The target is a STAS domain-containing protein, and the sequence used here may be just one domain of it. The site is mostly helical, with a hydrophobic patch of leucines and valines bordered by charged side chains.

Target sequence: MPVLKIGRVLLVSIQTDLDDRAVLDLQEDLSERVVTSGAAGVVIDISALEIVDSFVGRMLATIAAVSRLLGAETVVVGMRPPVAMTLVELGLSLPGVRTALNLERGLVLVRRLSAETE

The binder is a 94-residue minibinder that starts as: SREIRELREILKRMIRRGLSSYAALLVFAYFGELFEAGDEEAENRLVRYIEEKGRTAEGREARDLKAALREVFRAFRPHFSPRLRRAIRRAIAS

Computed backbone of the complex, before any changes:
Amino acid sequence: MPVLKIGRVLLVSIQTDLDDRAVLDLQEDLSERVVTSGAAGVVIDISALEIVDSFVGRMLATIAAVSRLLGAETVVVGMRPPVAMTLVELGLSLPGVRTALNLERGLVLVRRLSAETE
Amino acid sequence: SREIRELREILKRMIRRGLSSYAALLVFAYFGELFEAGDEEAENRLVRYIEEKGRTAEGREARDLKAALREVFRAFRPHFSPRLRRAIRRAIAS
């Protein structure tokens, strides 16, 4: 799964057919890219997810937590209502993670949050 | 906080040196939570995670987890409760 860079922001799109190995590889790649590129923000597009299980929910929470620890602002975009409800039911908060309707809004938000932190 | 800034620099340095395993990255997140919240529940989650992963991790995952625990322990040992120190030492030794 490619991690794209747009200015100082990394973008990743979560696909519905991820297996456990692909999820772990994504976390590894994203963490490395945040450090090596000096990214100020991460946008995670989950619009392809219609439903989420506990494994994917944990992955999202971990990506957000590690990215925040590394100093990158994190915005999730494209969260469908059933996914949002499942994350609440699983007790998965995404602390320090903001949300936006779509990619365009997410990029605006993450750049604003990054500028405020700098 | 000063602890969070130091933890961040340790994590960045370790990632530059090849630390990548999910278990090691997640334990850093748990340490971050402990330093931010500082309550008994945050410590309980961290201890449980260290004990479980120290028991089950193998290969590269175990190597990375131990490396992460060694670096964090060296930097923050005086801040840790005896319970947390014990969990870390066991995981490193296993």
């Amino acid at each position: 799964m490619p991690v794209l860079k747009i200015g100082r922001v990394l973008l990743v799109s979560i696909q519905t057919d991820l297996d456990d190995r692909a999820v772990l590889d994504l976390q590894e790649d994203l963490s490395e890219r945040v450090v090596t590129s000096g990214a100020a923000g991460v946008v995670i597009d989950i619009s392809a997810l219609e439903i989420v299980d506990s494994f994917v929910g944990r992955m999202l929470a971990t990506i957000a937590a590690v990215s925040r620890l590394l100093g990158a602002e994190t915005v999730v975009v494209g969260m469908r209502p059933p996914v949002a409800m499942t994350l609440v039911e699983l007790g998965l908060s995404l602390p320090g993670v903001r949300t936006a309707l779509n990619l365009e809004r997410g990029l605006v938000l993450v750049r604003r949050l990054s500028a405020e932190t700098e | 906080s000063r602890e969070i800034r130091e933890l961040r620099e340790i994590l960045k340095r370790m990632i530059r040196r090849g630390l990548s395993s999910y278990a090691a990255l997640l334990v850093f997140a748990y340490f971050g939570e402990l330093f931010e919240a500082g309550d008994e529940e945050a410590e309980n989650r961290l201890v449980r995670y260290i004990e479980e992963k120290g028991r089950t991790a193998e290969g590269r995952e175990a190597r990375d987890l131990k490396a992460a625990l060694r670096e964090v322990f060296r930097a923050f040992r005086p801040h840790f409760s005896p319970r947390l120190r014990r969990a870390i030492r066991r995981a490193i030794a296993s």

All structures and outcomes here come from a prediction model, not from experiment, and real binding may differ.

At the start, the binder's first helix lies against target Val35, Leu69 and Leu70, while its second reaches Leu24, Gln27, Ser31 and Thr62. Binder Glu36 and Arg60 form salt bridges with target Arg68 and Glu28, respectively. Each trial alters the running best, initially this design.

The first trial swaps Arg8 to Glu, Ser20 to Arg and Glu36 to Gln, for a large predicted loss. In the starting design, Arg8 on the first helix hydrogen-bonds to the backbone of target Leu69 and rests on Leu70, loop residue Ser20 meets target Glu28, and Glu36 pairs with target Arg68. The variant cannot be placed reliably, and no single swap can be blamed.

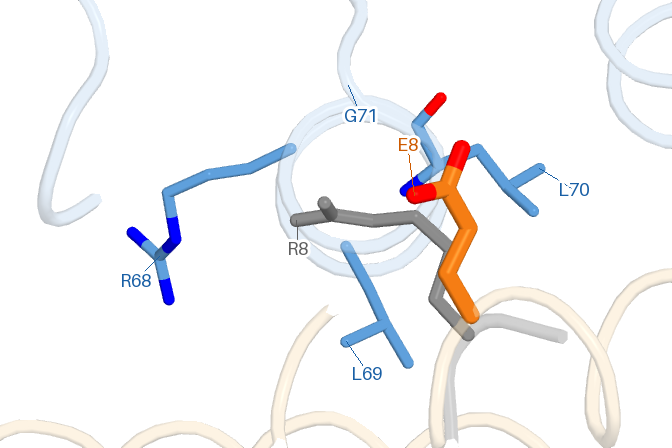
Arg8 to Glu near target Arg68, Leu69, Leu70 and Gly71, with the old side chain gray, the new one orange and target residues blue. Each close-up shows one of several predicted models, with close polar atoms joined by dashes; the discussion ignores those that don't recur across predictions.

Glu36 to Arg, on the second helix, is predicted to be neutral. The salt bridge to target Arg68 gives way to two neighboring positive charges, and binder Arg60 also loses its bridge to target Glu28. Neither pair seems to contribute much here, perhaps because exposed charges are screened by water.

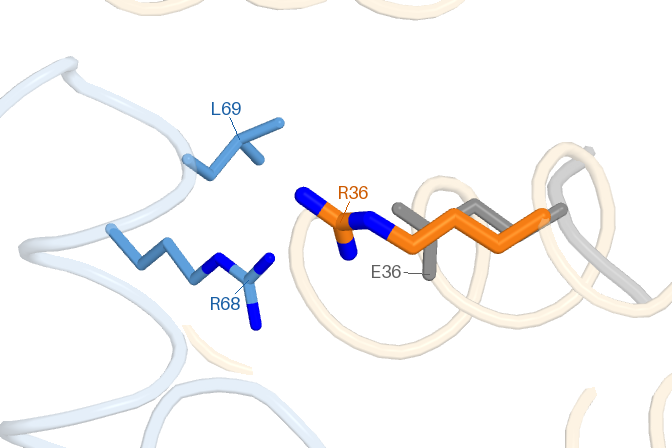
Glu36 to Arg beside target Arg68 and Leu69.

With Lys12 to Ser, the design is expected to be a weaker binder. The lysine leans from the first helix onto target Leu70, and the serine variant has no dependable pose. Serine's short reach and poorer helix propensity could both play a part.

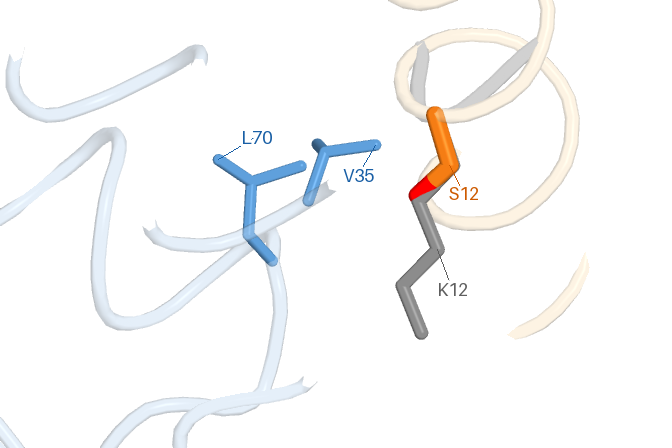
Lys12 to Ser, shown with target Val35 and Leu70.

Tyr22 to Ser leaves predicted binding essentially unchanged. On the second helix, the tyrosine contacts target Leu24, Gln27 and Thr62 and hydrogen-bonds to that threonine, whereas serine just hydrogen-bonds to Gln27. The ring appears dispensable despite all it touches.

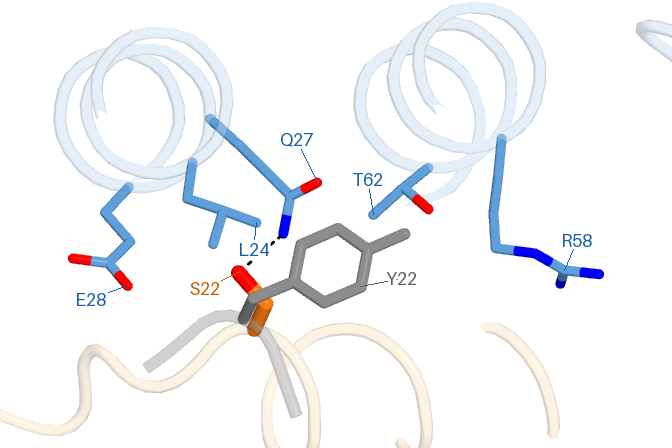
Tyr22 to Ser among target Leu24, Gln27 and Thr62.

Lys12 to Leu gives a much poorer predicted binder. Leucine looks a natural partner for target Leu70, yet the model finds no convincing way to dock the variant. Since serine also falls short, lysine's charge or long, flexible chain may matter, though its contact with Leu70 does not settle this.

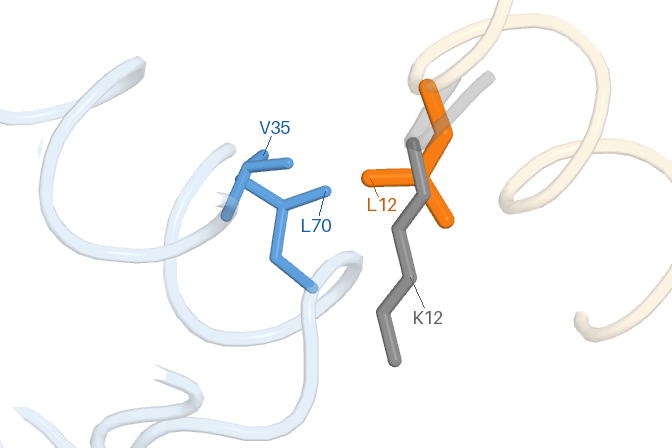
Lys12 to Leu, shown with target Val35 and Leu70.

Glu36 to Tyr is predicted to be beneficial and becomes the running best. The salt bridge is traded for a glancing contact with target Arg68. An aromatic ring can lie favorably along an arginine, and the neutral result with Arg36 suggests charge matters little here, but so light a touch does not fully explain the gain.

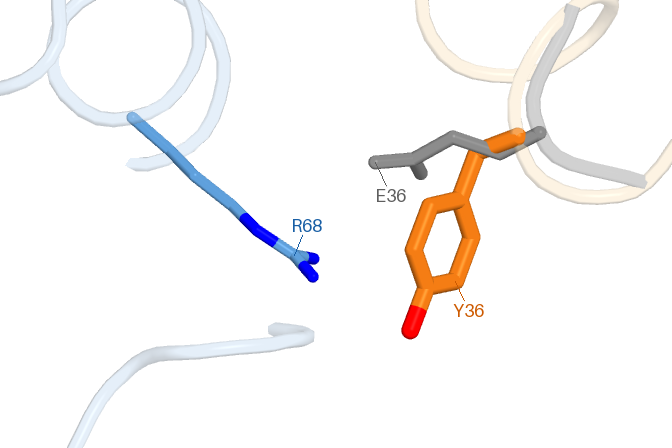
Glu36 to Tyr next to target Arg68.

Leu11 to Ile, on the first helix, brings a predicted loss. Both side chains sit against target Leu69 and Leu70, but with isoleucine, binder Phe28 loses contact with Leu69. Branching closer to the backbone probably disturbs the fit of this hydrophobic cluster.

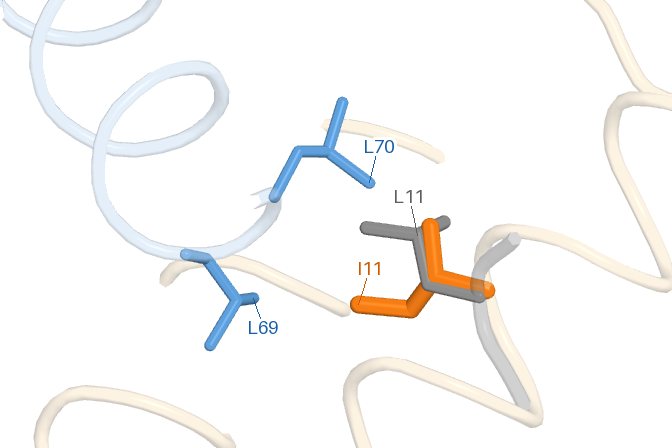
Leu11 to Ile against target Leu69 and Leu70.

Arg8 to Leu is predicted to be strongly deleterious. In the running best, the arginine lies along target Leu69 and Leu70 and hydrogen-bonds to the Leu69 backbone; the variant has no trustworthy placement. Leucine's side chain cannot donate a hydrogen bond, nor could the earlier glutamate, so that bond may be an anchor.

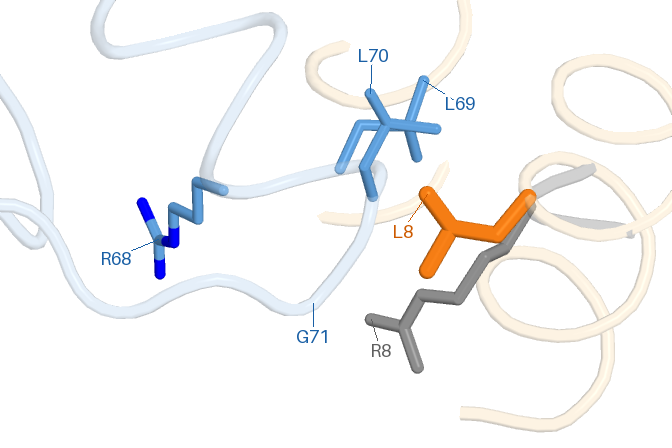
Arg8 to Leu, overlaid on the earlier design's pose, near target Arg68, Leu69, Leu70 and Gly71.

The next trial combines Tyr22 to Pro, Leu26 to Met and Ala29 to Gly, and the result is expected to be a stronger binder. All three lie on the second helix. Proline keeps only tyrosine's contact with target Leu24, methionine adds Met59 to leucine's contact with Thr62, and glycine still grazes Ala65 and Val66 but no longer Leu69. Proline often suits the start of a helix, and glycine may allow a closer approach, but the credit cannot be divided. All three are carried forward.

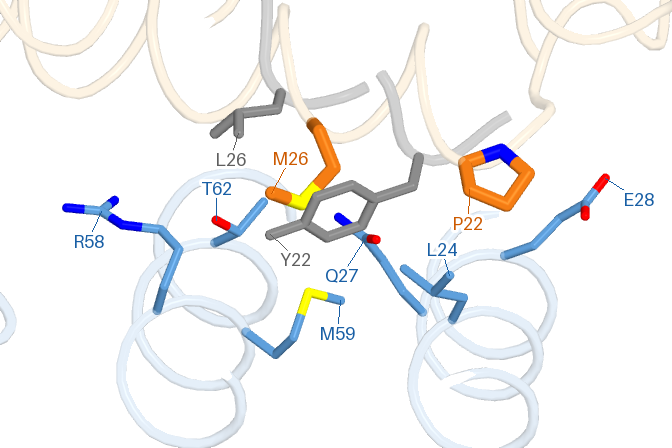
Tyr22 to Pro and Leu26 to Met, with target Leu24, Gln27, Met59 and Thr62.

Together, Leu11 to Ile, Ser21 to Met and Arg60 to Glu produce a large predicted loss. Beforehand, Leu11 meets target Leu69 and Leu70, loop residue Ser21 brushes target Glu28, and Arg60 on the fourth helix pairs with that glutamate. No reliable complex emerges afterward. Ile11 was already unfavorable alone, and Glu60 could add repulsion from Glu28.

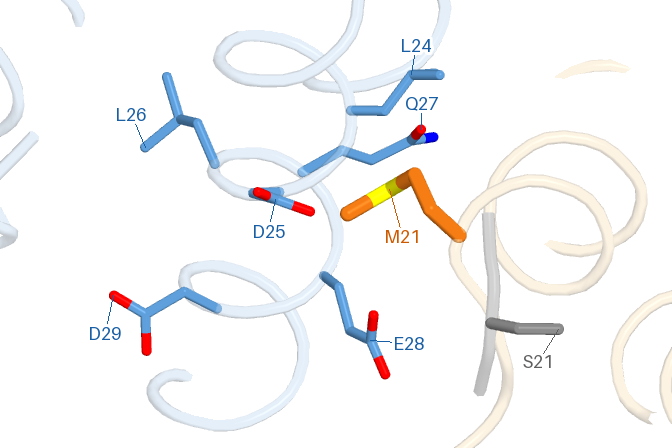
Ser21 to Met, overlaid on the earlier design's pose, near target Leu24, Asp25, Glu28 and Asp29.

Glu33 to Tyr makes a poorer predicted binder. The glutamate on the second helix only skims target Ala65, while tyrosine settles against Pro95. Aromatic rings often pair well with proline, so the contacts do not explain the loss.

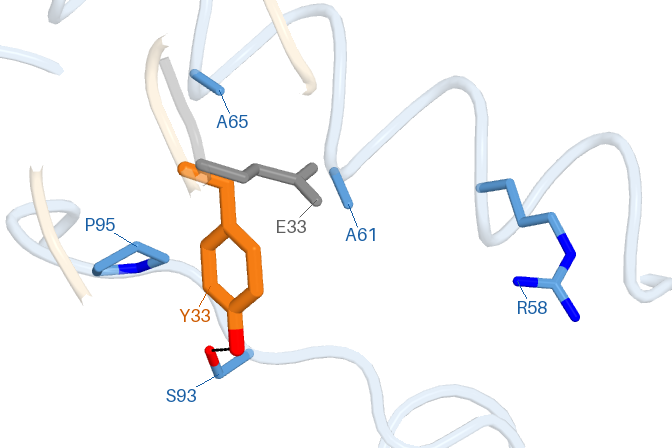
Glu33 to Tyr near target Ala65 and Pro95.

Swapping Pro22 to Asn, Met26 to Leu and Glu33 to Leu is expected to weaken binding greatly. In the running best, these second-helix residues touch target Leu24, the Met59 and Thr62 pair, and, faintly, Ala65, respectively. The variant's pose is too uncertain to read. It undoes part of an earlier gain and again removes the charge at 33, so several causes are possible.

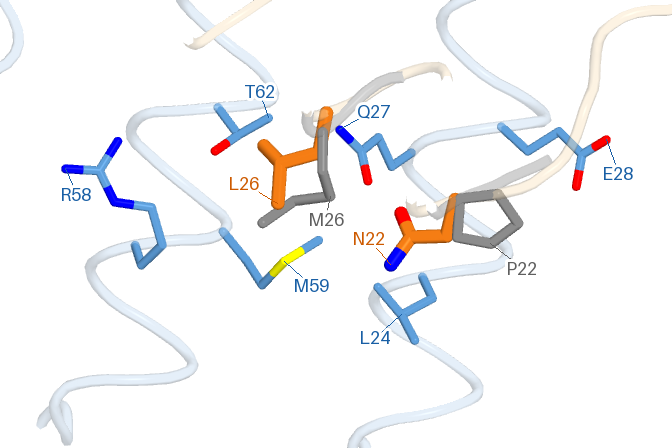
Met26 to Leu and Pro22 to Asn, overlaid on the earlier design's pose, with target Leu24, Met59 and Thr62.

Lys12 to Glu, Leu25 to Lys and Gly29 to Gln are, as a set, predicted to be strongly deleterious. Lys12 by now only brushes target Val35 and Leu70, Leu25 lies against Gln27, Glu28 and Ser31, and Gly29 sits close to Ala65 and Val66. The model cannot settle on a complex. Burying a lysine, crowding the glycine's space or reversing the charge at 12 could each be responsible.

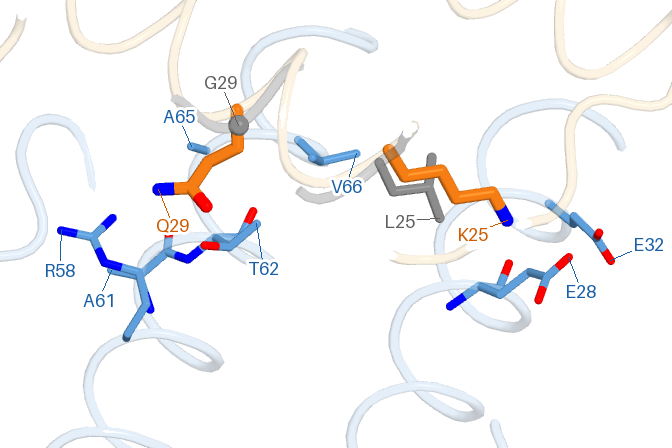
Leu25 to Lys and Gly29 to Gln, overlaid on the earlier design's pose, with target Glu28, Thr62, Ala65 and Val66.

For Ala37 to Phe, the prediction is neutral. Alanine on the second helix has no lasting contact with the target, and phenylalanine reaches target Pro95 without evident benefit. Ala37 stays.

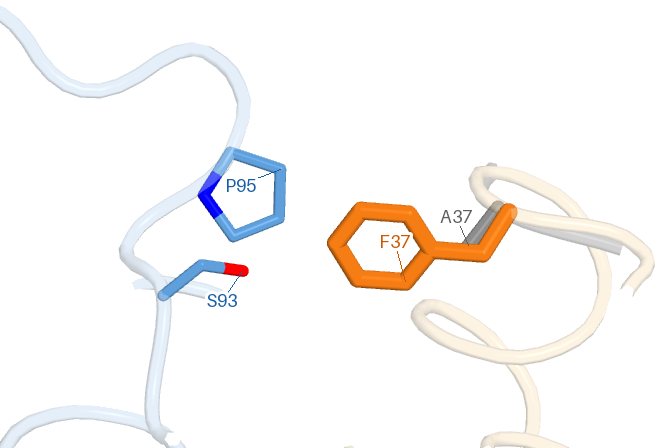
Ala37 to Phe beside target Ser93 and Pro95.

Arg45 to Glu, on the third helix, is expected to give a weaker binder. Neither side chain consistently touches the target, so the contacts offer no explanation. An effect on the binder's own fold or charge distribution is possible.

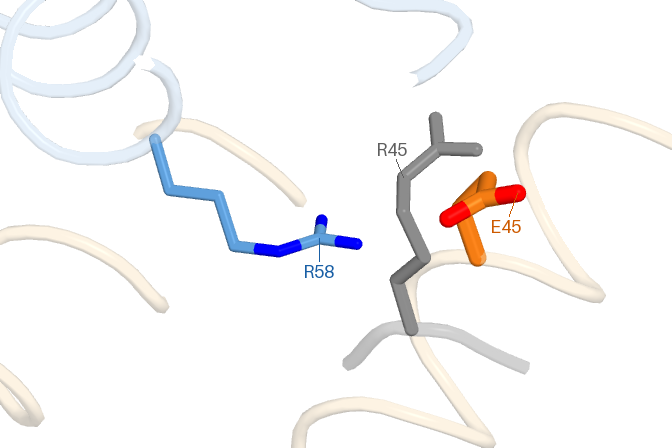
Arg45 to Glu, shown with target Arg58.

Tyr49 to Glu is a predicted gain and joins the running best. This third-helix position stays clear of the target before and after, but binder Leu25 picks up a contact with target Val66. The effect is presumably indirect, perhaps a small change in how the second helix sits.

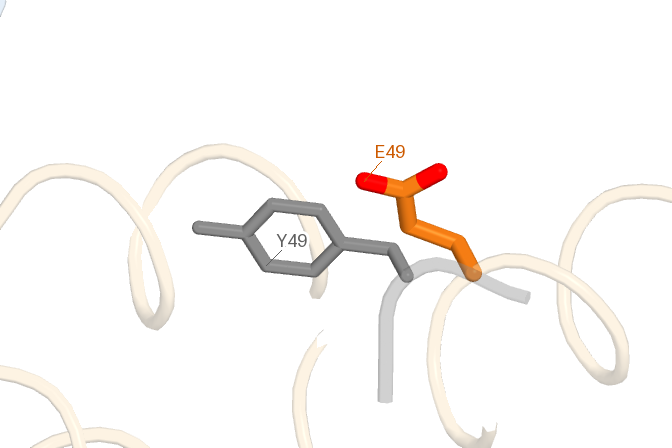
Tyr49 to Glu, with no target residue near enough to be drawn.

Ile15 to Tyr is expected to be a far weaker binder. From the first helix, isoleucine fits among target Ser31, Glu32, Val35 and Leu70. Tyrosine hydrogen-bonds to Glu32 and touches Val35 and Thr36, but leaves Ser31 and Leu70. Binder Ile4 gains target Leu69, while binder Leu11, Arg16 and Leu25 lose target Leu69, Val35 and Gln27, respectively. The ring seems too bulky, shifting the interface at a cost the hydrogen bond cannot repay.

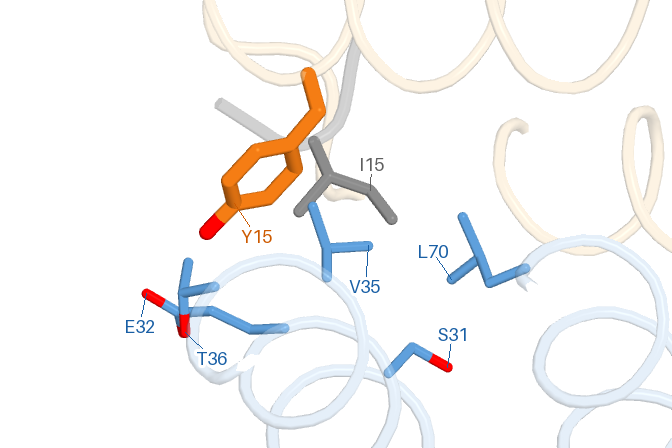
Ile15 to Tyr among target Ser31, Glu32, Val35, Thr36 and Leu70.

Ala37 to Phe, now tried with Glu49 in place, is a large predicted loss. Once more the ring reaches target Pro95 where alanine made no regular contact, so the contacts do not account for the different outcome. A swap tolerated in one background need not be tolerated in another.

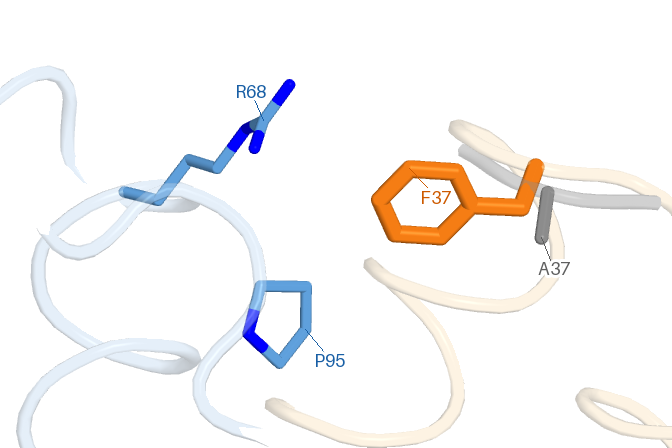
Ala37 to Phe near target Arg68 and Pro95.

Glu3 to Pro is predicted to make little difference and is not kept. Neither residue engages the target, and proline is probably tolerated because it falls so early in the first helix.

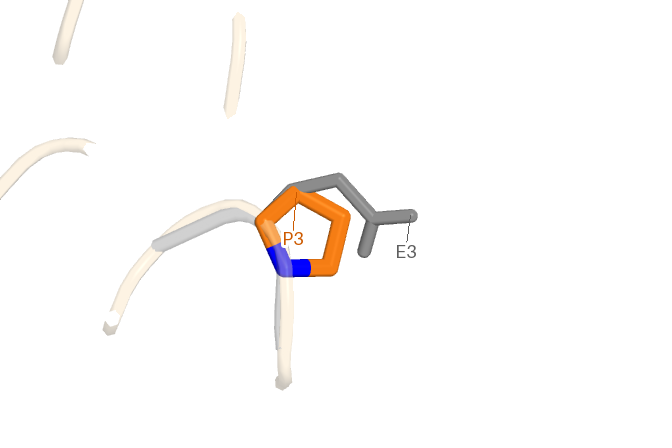
Glu3 to Pro, with no target residue within drawing range.

The best design overall carries Tyr22 to Pro, Leu26 to Met, Ala29 to Gly, Glu36 to Tyr and Tyr49 to Glu. It is expected to be a much stronger binder than the start, and its interface is modelled with confidence.

Final sequence: SREIRELREILKRMIRRGLSSPAALMVFGYFGELFYAGDEEAENRLVREIEEKGRTAEGREARDLKAALREVFRAFRPHFSPRLRRAIRRAIAS

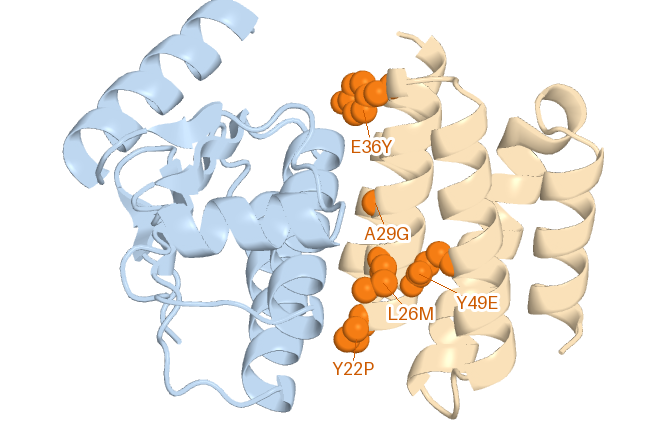
The whole final complex, with the target pale blue, the binder pale orange and side chains that differ from the start as orange spheres.

The predictions favor a close hydrophobic fit around target Leu69 and Leu70, supplied by binder Leu7, Leu11, Ile15 and Phe28, with Arg16 against target Val35. Shape counts, with leucine preferred to isoleucine at 11 and isoleucine to tyrosine at 15. They also favor keeping Arg8, with its hydrogen bond to the target backbone, and Lys12; leucine at either position is a large predicted loss.

On the second helix, they favor Pro22, Met26 and Gly29 as a set, with Leu25 reaching target Val66 and an aromatic Tyr36 against target Arg68. In the final model, binder Met26 and Tyr30 engage target Arg58, the tyrosine by a hydrogen bond, and binder Glu33 rests on target Pro95. Binder Arg60 still pairs with target Glu28, though that bridge is not shown to be essential. Away from the interface, Arg45 and Glu49 are preferred. Aromatic rings reaching for target Pro95 from binder position 33 or 37 are best avoided, since they add contact without any predicted gain.